# A minibinder on the strand and helix surface of a DNA mismatch repair protein

The binder covers a surface where a strand of the target lies beside a helix, with aromatic side chains set among charged ones. The target is a DNA mismatch repair protein from Microbacterium, possibly a single domain of it.

Target sequence: MTTLIHSTIPVTDAAARHGLRLVDAGARMWRVVDRAGRIVGHVQSSEDPDTRRFHALRYSARVRRFFELGRFWTLDDAVSCLHYSR

The binder is a 92-residue miniprotein that faces this surface mainly with its second strand and first helix.

Starting sequence: MYTYDLKVIKTDAETGETSPVRIEFTEEDARIIQRIVARRLGLEESKFGGAFMALLNLAQEAEEGETKEETGTDSDGNTFRLIIKKEKEREQ

Predicted complex (target, then binder):
């Protein structure tokens, strides 16, 4: 009898390169955090898989809302965008 | 309102390796996008930014669906090719 062991933490190449983690935030959204646990931003995927885009979102505490930096064809690129927007 | 579908392809001067980035954005975000893309690709911001803004100006005057291109070389010898297409905003 063989027991399968699964990794439960998906990591993009960009997240690994920049020391970031993706935390499931529901509603097709991931919170992007650094090694200290600070929030770098969020990524949200569109609902339709045929036109799927990954929206890179930053939070502005000044106006208390998220704003979109851009839309990417891959999660990896959206995470990179958030890293480089700092 | 329009969005812009931008592809940027960098060729590294030392290795010859290519690195692509593709992004959709609105004109309100253009300046932050140019900085992010330059940093993502390791391109000189002033040189890339000049080419990016020139190309965006052309795209703003273009018809929906038209493609415009620009190329450049930064001070380190990295080359880059920008390809932009004007699209109608699909979602509000």
């Amino acid at each position: 009898m063989t027991t399968l062991i699964h990794s439960t933490i998906p990591v993009t190449d960009a997240a690994a390169r920049h020391g970031l983690r993706l935390v499931d935030a529901g509603a097709r959204m991931w919170r992007v955090v650094d090694r200290a646990g600070r929030i770098v931003g969020h990524v949200q995927s569109s609902e339709d898989p045929d036109t799927r885009r990954f929206h890179a979102l930053r939070y502005s505490a000044r106006v208390r809302r998220f704003f979109e930096l851009g839309r990417f064809w891959t999660l990896d690129d959206a995470v990179s965008c958030l890293h480089y927007s700092r | 309102m329009y969005t812009y579908d931008l592809k940027v392809i960098k060729t590294d001067a030392e290795t010859g390796e290519t690195s692509p980035v593709r992004i959709e954005f609105t004109e309100e975000d253009a300046r932050i996008i140019q900085r992010i893309v330059a940093r993502r690709l390791g391109l000189e911001e002033s040189k890339f930014g000049g080419a990016f803004m020139a190309l965006l100006n052309l795209a703003q005057e273009a018809e929906e669906g038209e493609t415009k291109e620009e190329t450049g070389t930064d001070s380190d010898g990295n080359t880059f090719r920008l390809i932009i297409k004007k699209e109608k905003e699909r979602e509000q």

All structures and binding effects here are model predictions, and experiments might show otherwise. Each variant makes one swap in the parent sequence, meaning the best binder up to that point, and is compared with it.

## 1. Glu24Lys

With Glu24Lys, predicted affinity decreases sharply. In the parent sequence, Glu24 on the binder's second strand forms a salt bridge with target Arg53, shares a backbone hydrogen bond with target Arg71 and rests against target Trp73. The variant has no reliable modelled placement, plausibly because lysine brings a positive charge toward those arginines.

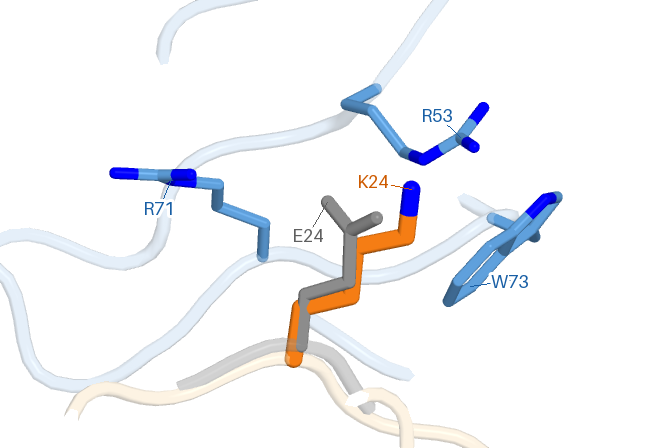
Glu24Lys laid onto the earlier pose, with the old side chain gray, the new one orange, and target Arg53, Arg71 and Trp73 blue. Here and below, any dashes link polar atoms that lie close in one sampled model; a bond that most other predictions lack is treated as absent in the text.

## 2. Asp5Leu

Asp5Leu is expected to reduce affinity. Asp5, on the binder's first strand, only grazes target Trp73. Leucine might seem a better partner for an aromatic ring, yet the model cannot place this variant with confidence. So faint a contact does not explain the loss.

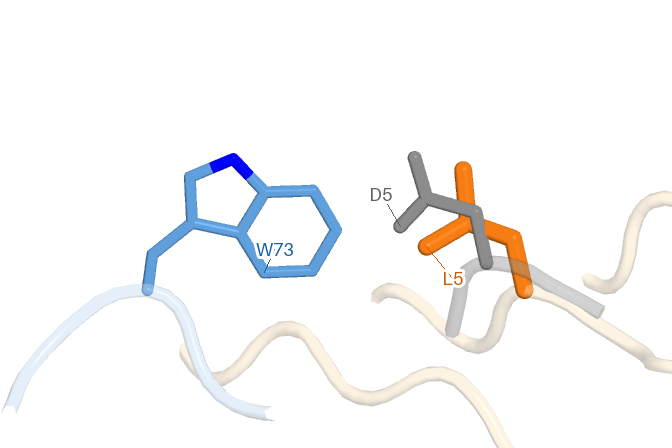
Asp5Leu beside target Trp73.

## 3. Glu24Asp

The Glu24Asp variant is expected to be a weaker binder. Aspartate keeps the negative charge but is one methylene shorter, so it may struggle to reach target Arg53 and offer less surface to target Trp73. This remains an inference, because the variant's binding geometry is uncertain.

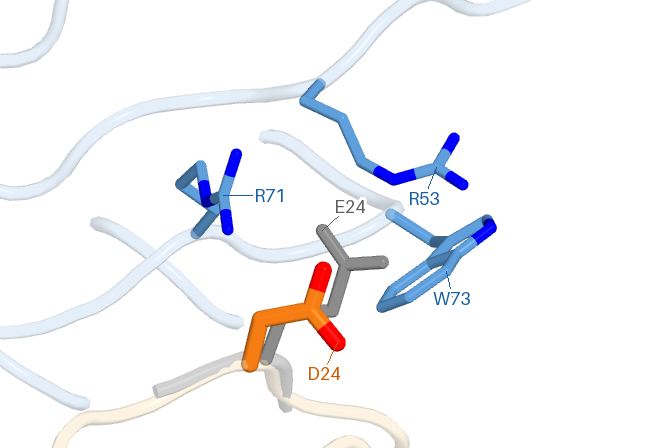
Glu24Asp with target Arg53, Arg71 and Trp73.

## 4. Arg22Ala

Arg22Ala brings a large predicted loss. Arg22, on the binder's second strand, lies against target Trp73, and arginine's long chain and flat guanidinium group generally suit an indole ring. Alanine probably removes most of that contact, and no dependable complex emerges.

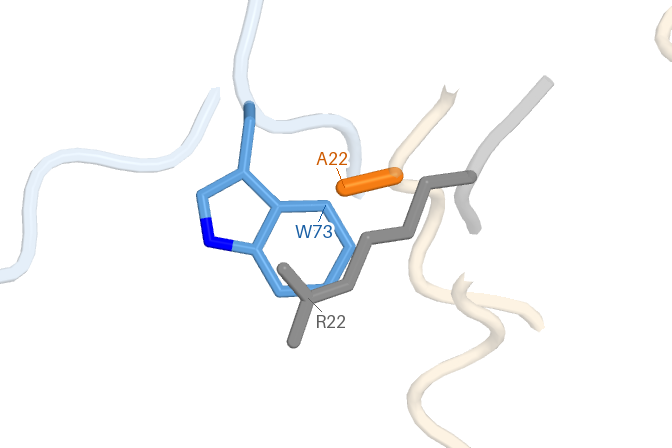
Arg22Ala beside target Trp73.

## 5. Arg22Gln

Arg22Gln makes the design less likely to bind, by the model. Its position on the target is again unresolved, although the penalty is smaller than with alanine. Glutamine may preserve some of the surface that arginine presents to target Trp73, while lacking its reach and charge.

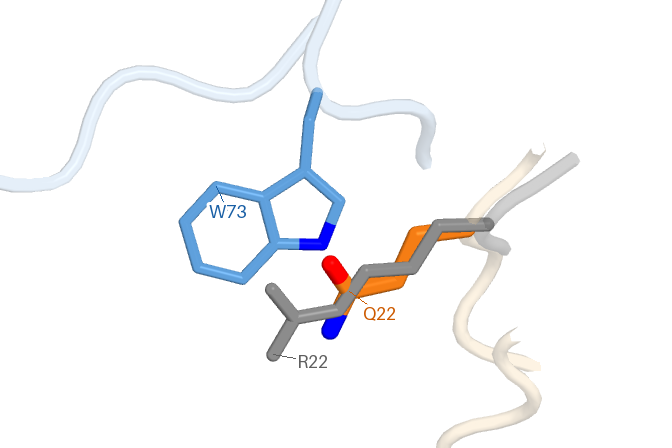
Arg22Gln beside target Trp73.

## 6. Glu24Ile

Glu24Ile is expected to reduce affinity greatly. Isoleucine favors strands, but it cannot replace the salt bridge to target Arg53, and the model finds no convincing fit. Since even a neutral residue is so costly, the carboxylate itself appears to matter. The starting design remains the parent sequence.

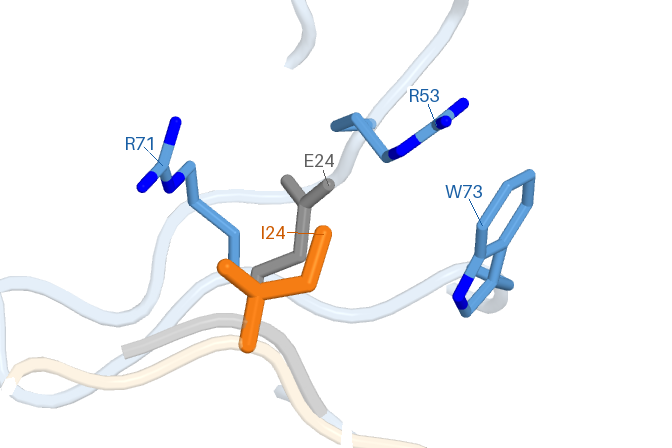
Glu24Ile with target Arg53, Arg71 and Trp73.

## 7. Ile36Ala

Ile36Ala gives a predicted gain and is carried forward. Ile36, on the binder's first helix, meets Cys81, Tyr84 and Ser85 of the target helix, and alanine keeps the same partners. In addition, binder Ile33 now reaches target Leu69, and binder Arg40 touches target Cys81. The smaller side chain probably lets the helices settle closer together.

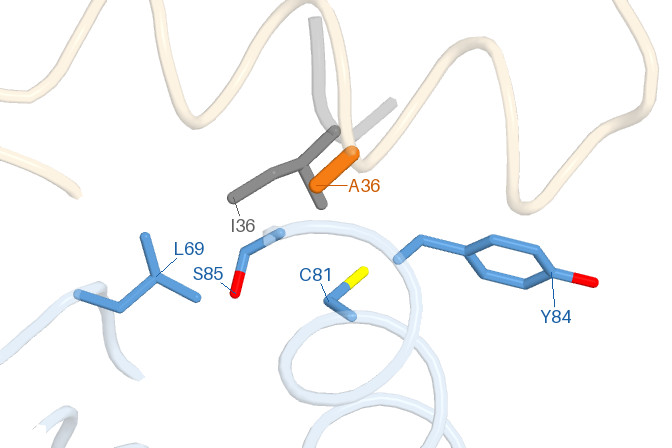
Ile36Ala with target Leu69, Cys81, Tyr84 and Ser85.

## 8. Ala36Lys

The Ala36Lys variant is far less likely to bind, by the model. Alanine's methyl group sits against target Cys81, Tyr84 and Ser85, whereas the lysine variant has no well-defined placement. A long, charged side chain probably crowds this junction and is costly to take out of water.

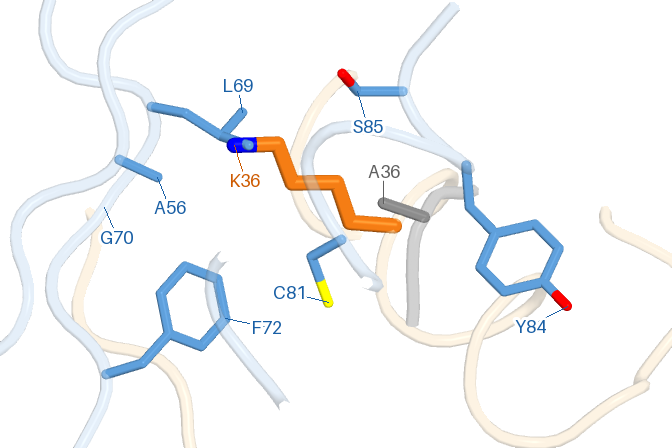
Ala36Lys laid onto the earlier pose, among target residues including Leu69, Phe72, Cys81, Tyr84 and Ser85.

## 9. Arg40Pro

Predicted affinity decreases steeply with Arg40Pro. Arg40, on the binder's first helix, forms a salt bridge with target Asp77 and leans on target Cys81 and Tyr84. With proline, the complex cannot be modelled reliably. Proline lacks the amide hydrogen used in helical hydrogen bonding, so it may distort the helix as well as removing the arginine's contacts.

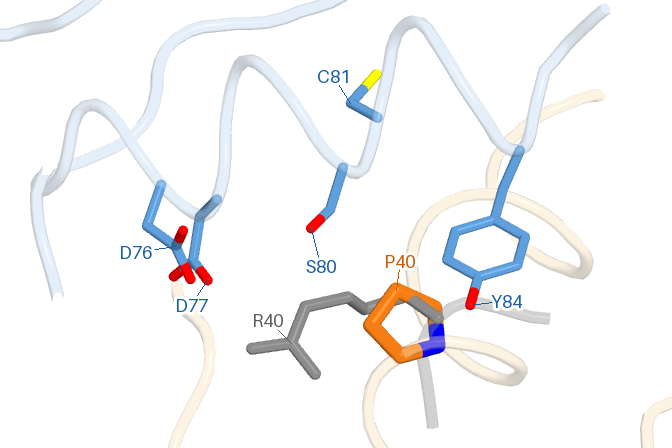
Arg40Pro with target Asp76, Asp77, Ser80, Cys81 and Tyr84.

## 10. Asp29Gln

Asp29Gln is expected to enhance affinity, and it joins Ile36Ala in the parent sequence. Asp29, on the binder's first helix, only brushes target Phe67, Glu68 and Leu69. Glutamine hydrogen-bonds to the backbone of Glu68 and lies against Leu69. Its extra length and ability to donate a hydrogen bond probably suit this strand.

Elsewhere, binder Ile23 loses contact with target Gly70, and binder Arg40 with target Cys81. Binder Arg90 also no longer sits near the like charge of target Arg71.

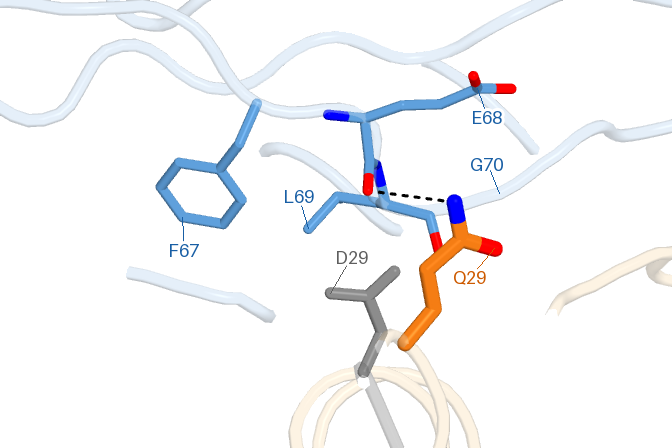
Asp29Gln with target Phe67, Glu68, Leu69 and Gly70.

## 11. Arg90Glu

Arg90Glu leaves predicted affinity about the same and is not kept. In this loop near the binder's C terminus, neither arginine nor glutamate makes lasting contact with the target, which may be why reversing the charge matters so little.

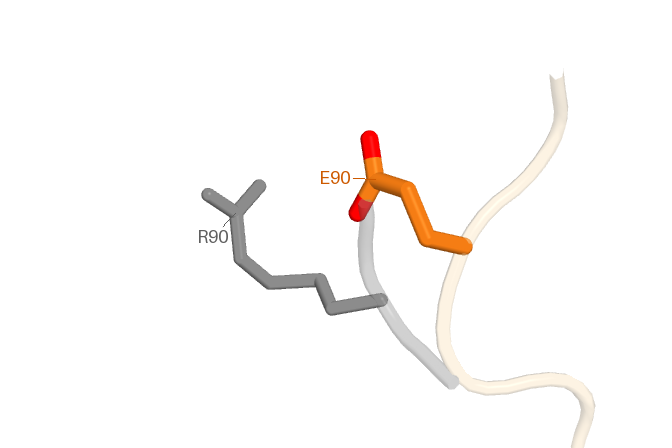
Arg90Glu, with the old binder laid onto the new pose and no target residue close enough to draw.

## 12. Ile23Val

The Ile23Val variant is expected to be a stronger binder and becomes the parent sequence. On the binder's second strand, both residues rest against target Phe72. Valine retains the branched, hydrophobic character of isoleucine with one carbon fewer. It may fit more comfortably, but the unchanged contacts do not account for the gain.

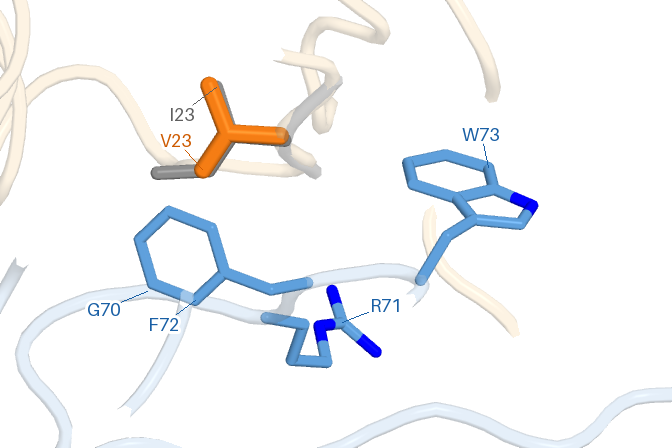
Ile23Val with target Gly70, Arg71, Phe72 and Trp73.

## 13. Arg40Ala

Predicted affinity is essentially unchanged by Arg40Ala, so arginine stays. Alanine still touches target Tyr84 but gives up the salt bridge to target Asp77, and binder Arg39 loses a hydrogen bond to the backbone of target Arg86. The swap also removes a positive charge near target Arg17, which may offset those losses. Because helix-friendly alanine is tolerated, the earlier proline penalty more likely arises from the backbone.

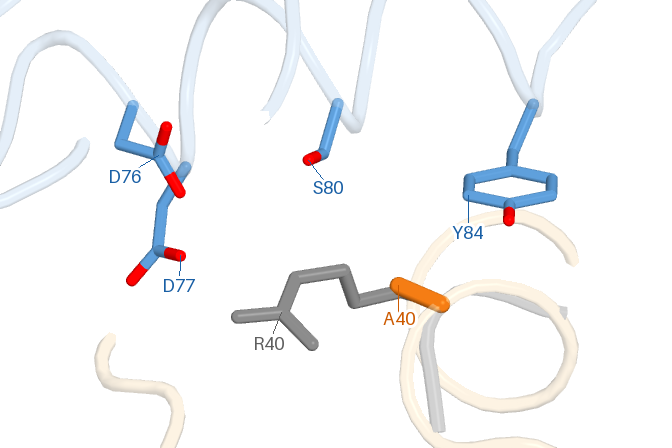
Arg40Ala with target Asp76, Asp77, Ser80 and Tyr84.

## 14. Thr26Ala

Thr26Ala yields neither a clear predicted gain nor a loss, and it is not carried forward. This binder loop position has no persistent target contact with either residue. Binder Val23, Gln29 and Ile32 gain contacts with target Gly70, Phe67 and Ser85, respectively, while Gln29 loses its hydrogen bond to target Glu68. These shifts may cancel out.

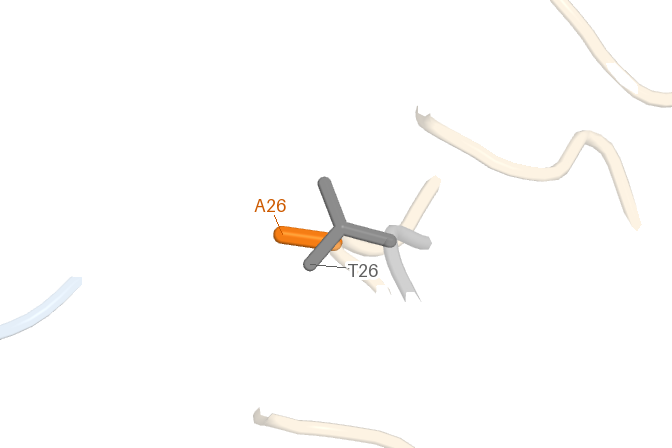
Thr26Ala, with no target residue near enough to draw.

## 15. Ala36Arg

With Ala36Arg, the design is expected to be a much weaker binder. Binder Ala36 nestles against target Cys81 and Tyr84 in the parent sequence, and the arginine variant has no trustworthy docked arrangement. As with lysine, the likely cause is too much bulk and charge between the helices.

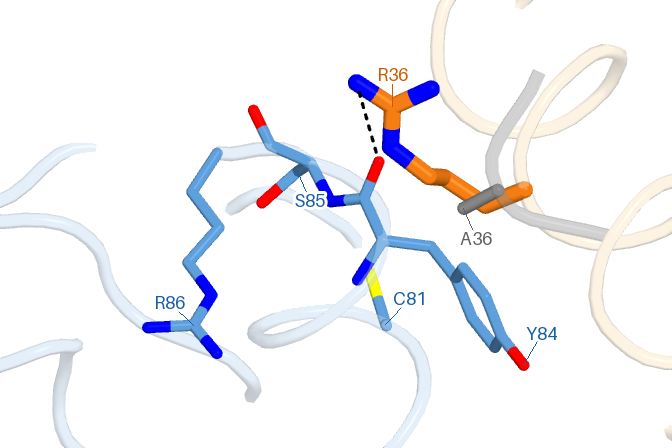
Ala36Arg with target Cys81, Tyr84, Ser85 and Arg86.

## 16. Asp5Met

The Asp5Met variant is about as likely to bind as the parent sequence, by the model, and aspartate is retained. Binder Asp5 now lies against target Trp73, and methionine does the same. Flexible methionine may be easier to accommodate than branched leucine, but the two swaps are made in different parent sequences, so the comparison is loose.

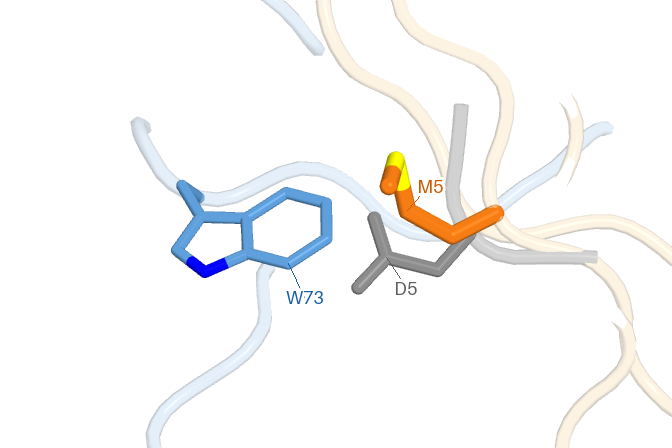
Asp5Met beside target Trp73.

## What this target wants from a binder

The best design in the series carries Ile23Val/Asp29Gln/Ile36Ala. It is expected to be a much stronger binder than the starting design, and its interface is modelled with confidence.

Final sequence: MYTYDLKVIKTDAETGETSPVRVEFTEEQARIIQRAVARRLGLEESKFGGAFMALLNLAQEAEEGETKEETGTDSDGNTFRLIIKKEKEREQ

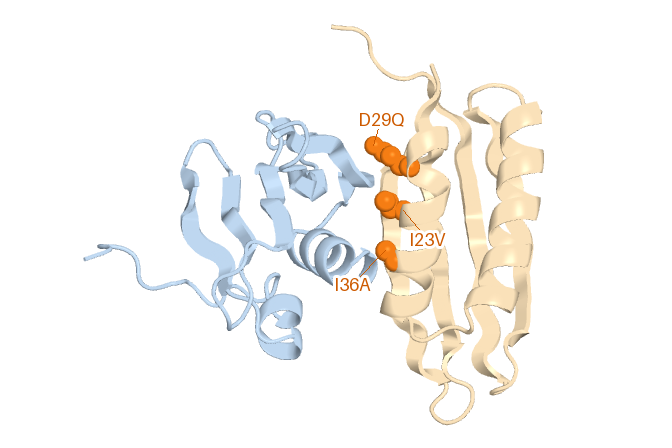
The final complex, with the target pale blue, the binder pale orange and the side chains of Ile23Val/Asp29Gln/Ile36Ala as orange spheres.

On the binder's second strand, the predictions favor arginine at position 22 against target Trp73 and a compact valine at 23 against target Phe72. They favor glutamate at 24, which in the final complex forms salt bridges with target Arg53 and Arg71 and pairs with the backbone of Arg71. Shorter side chains at 22 bring predicted losses, as does shortening, neutralizing or reversing the acid at 24.

On the binder's first helix, the predictions favor glutamine at 29, within reach of the target strand's backbone, and a small alanine at 36, facing target Cys81 and Tyr84. Binder Ile32 and Arg39 add contacts with target Leu69 and Tyr84, respectively, although neither is varied. Binder position 40 accepts arginine or alanine, and loop positions 26 and 90 tolerate the swaps tried. By the model, the binder should avoid leucine at 5 and, more strongly, proline at 40 or a long, positively charged side chain at 36.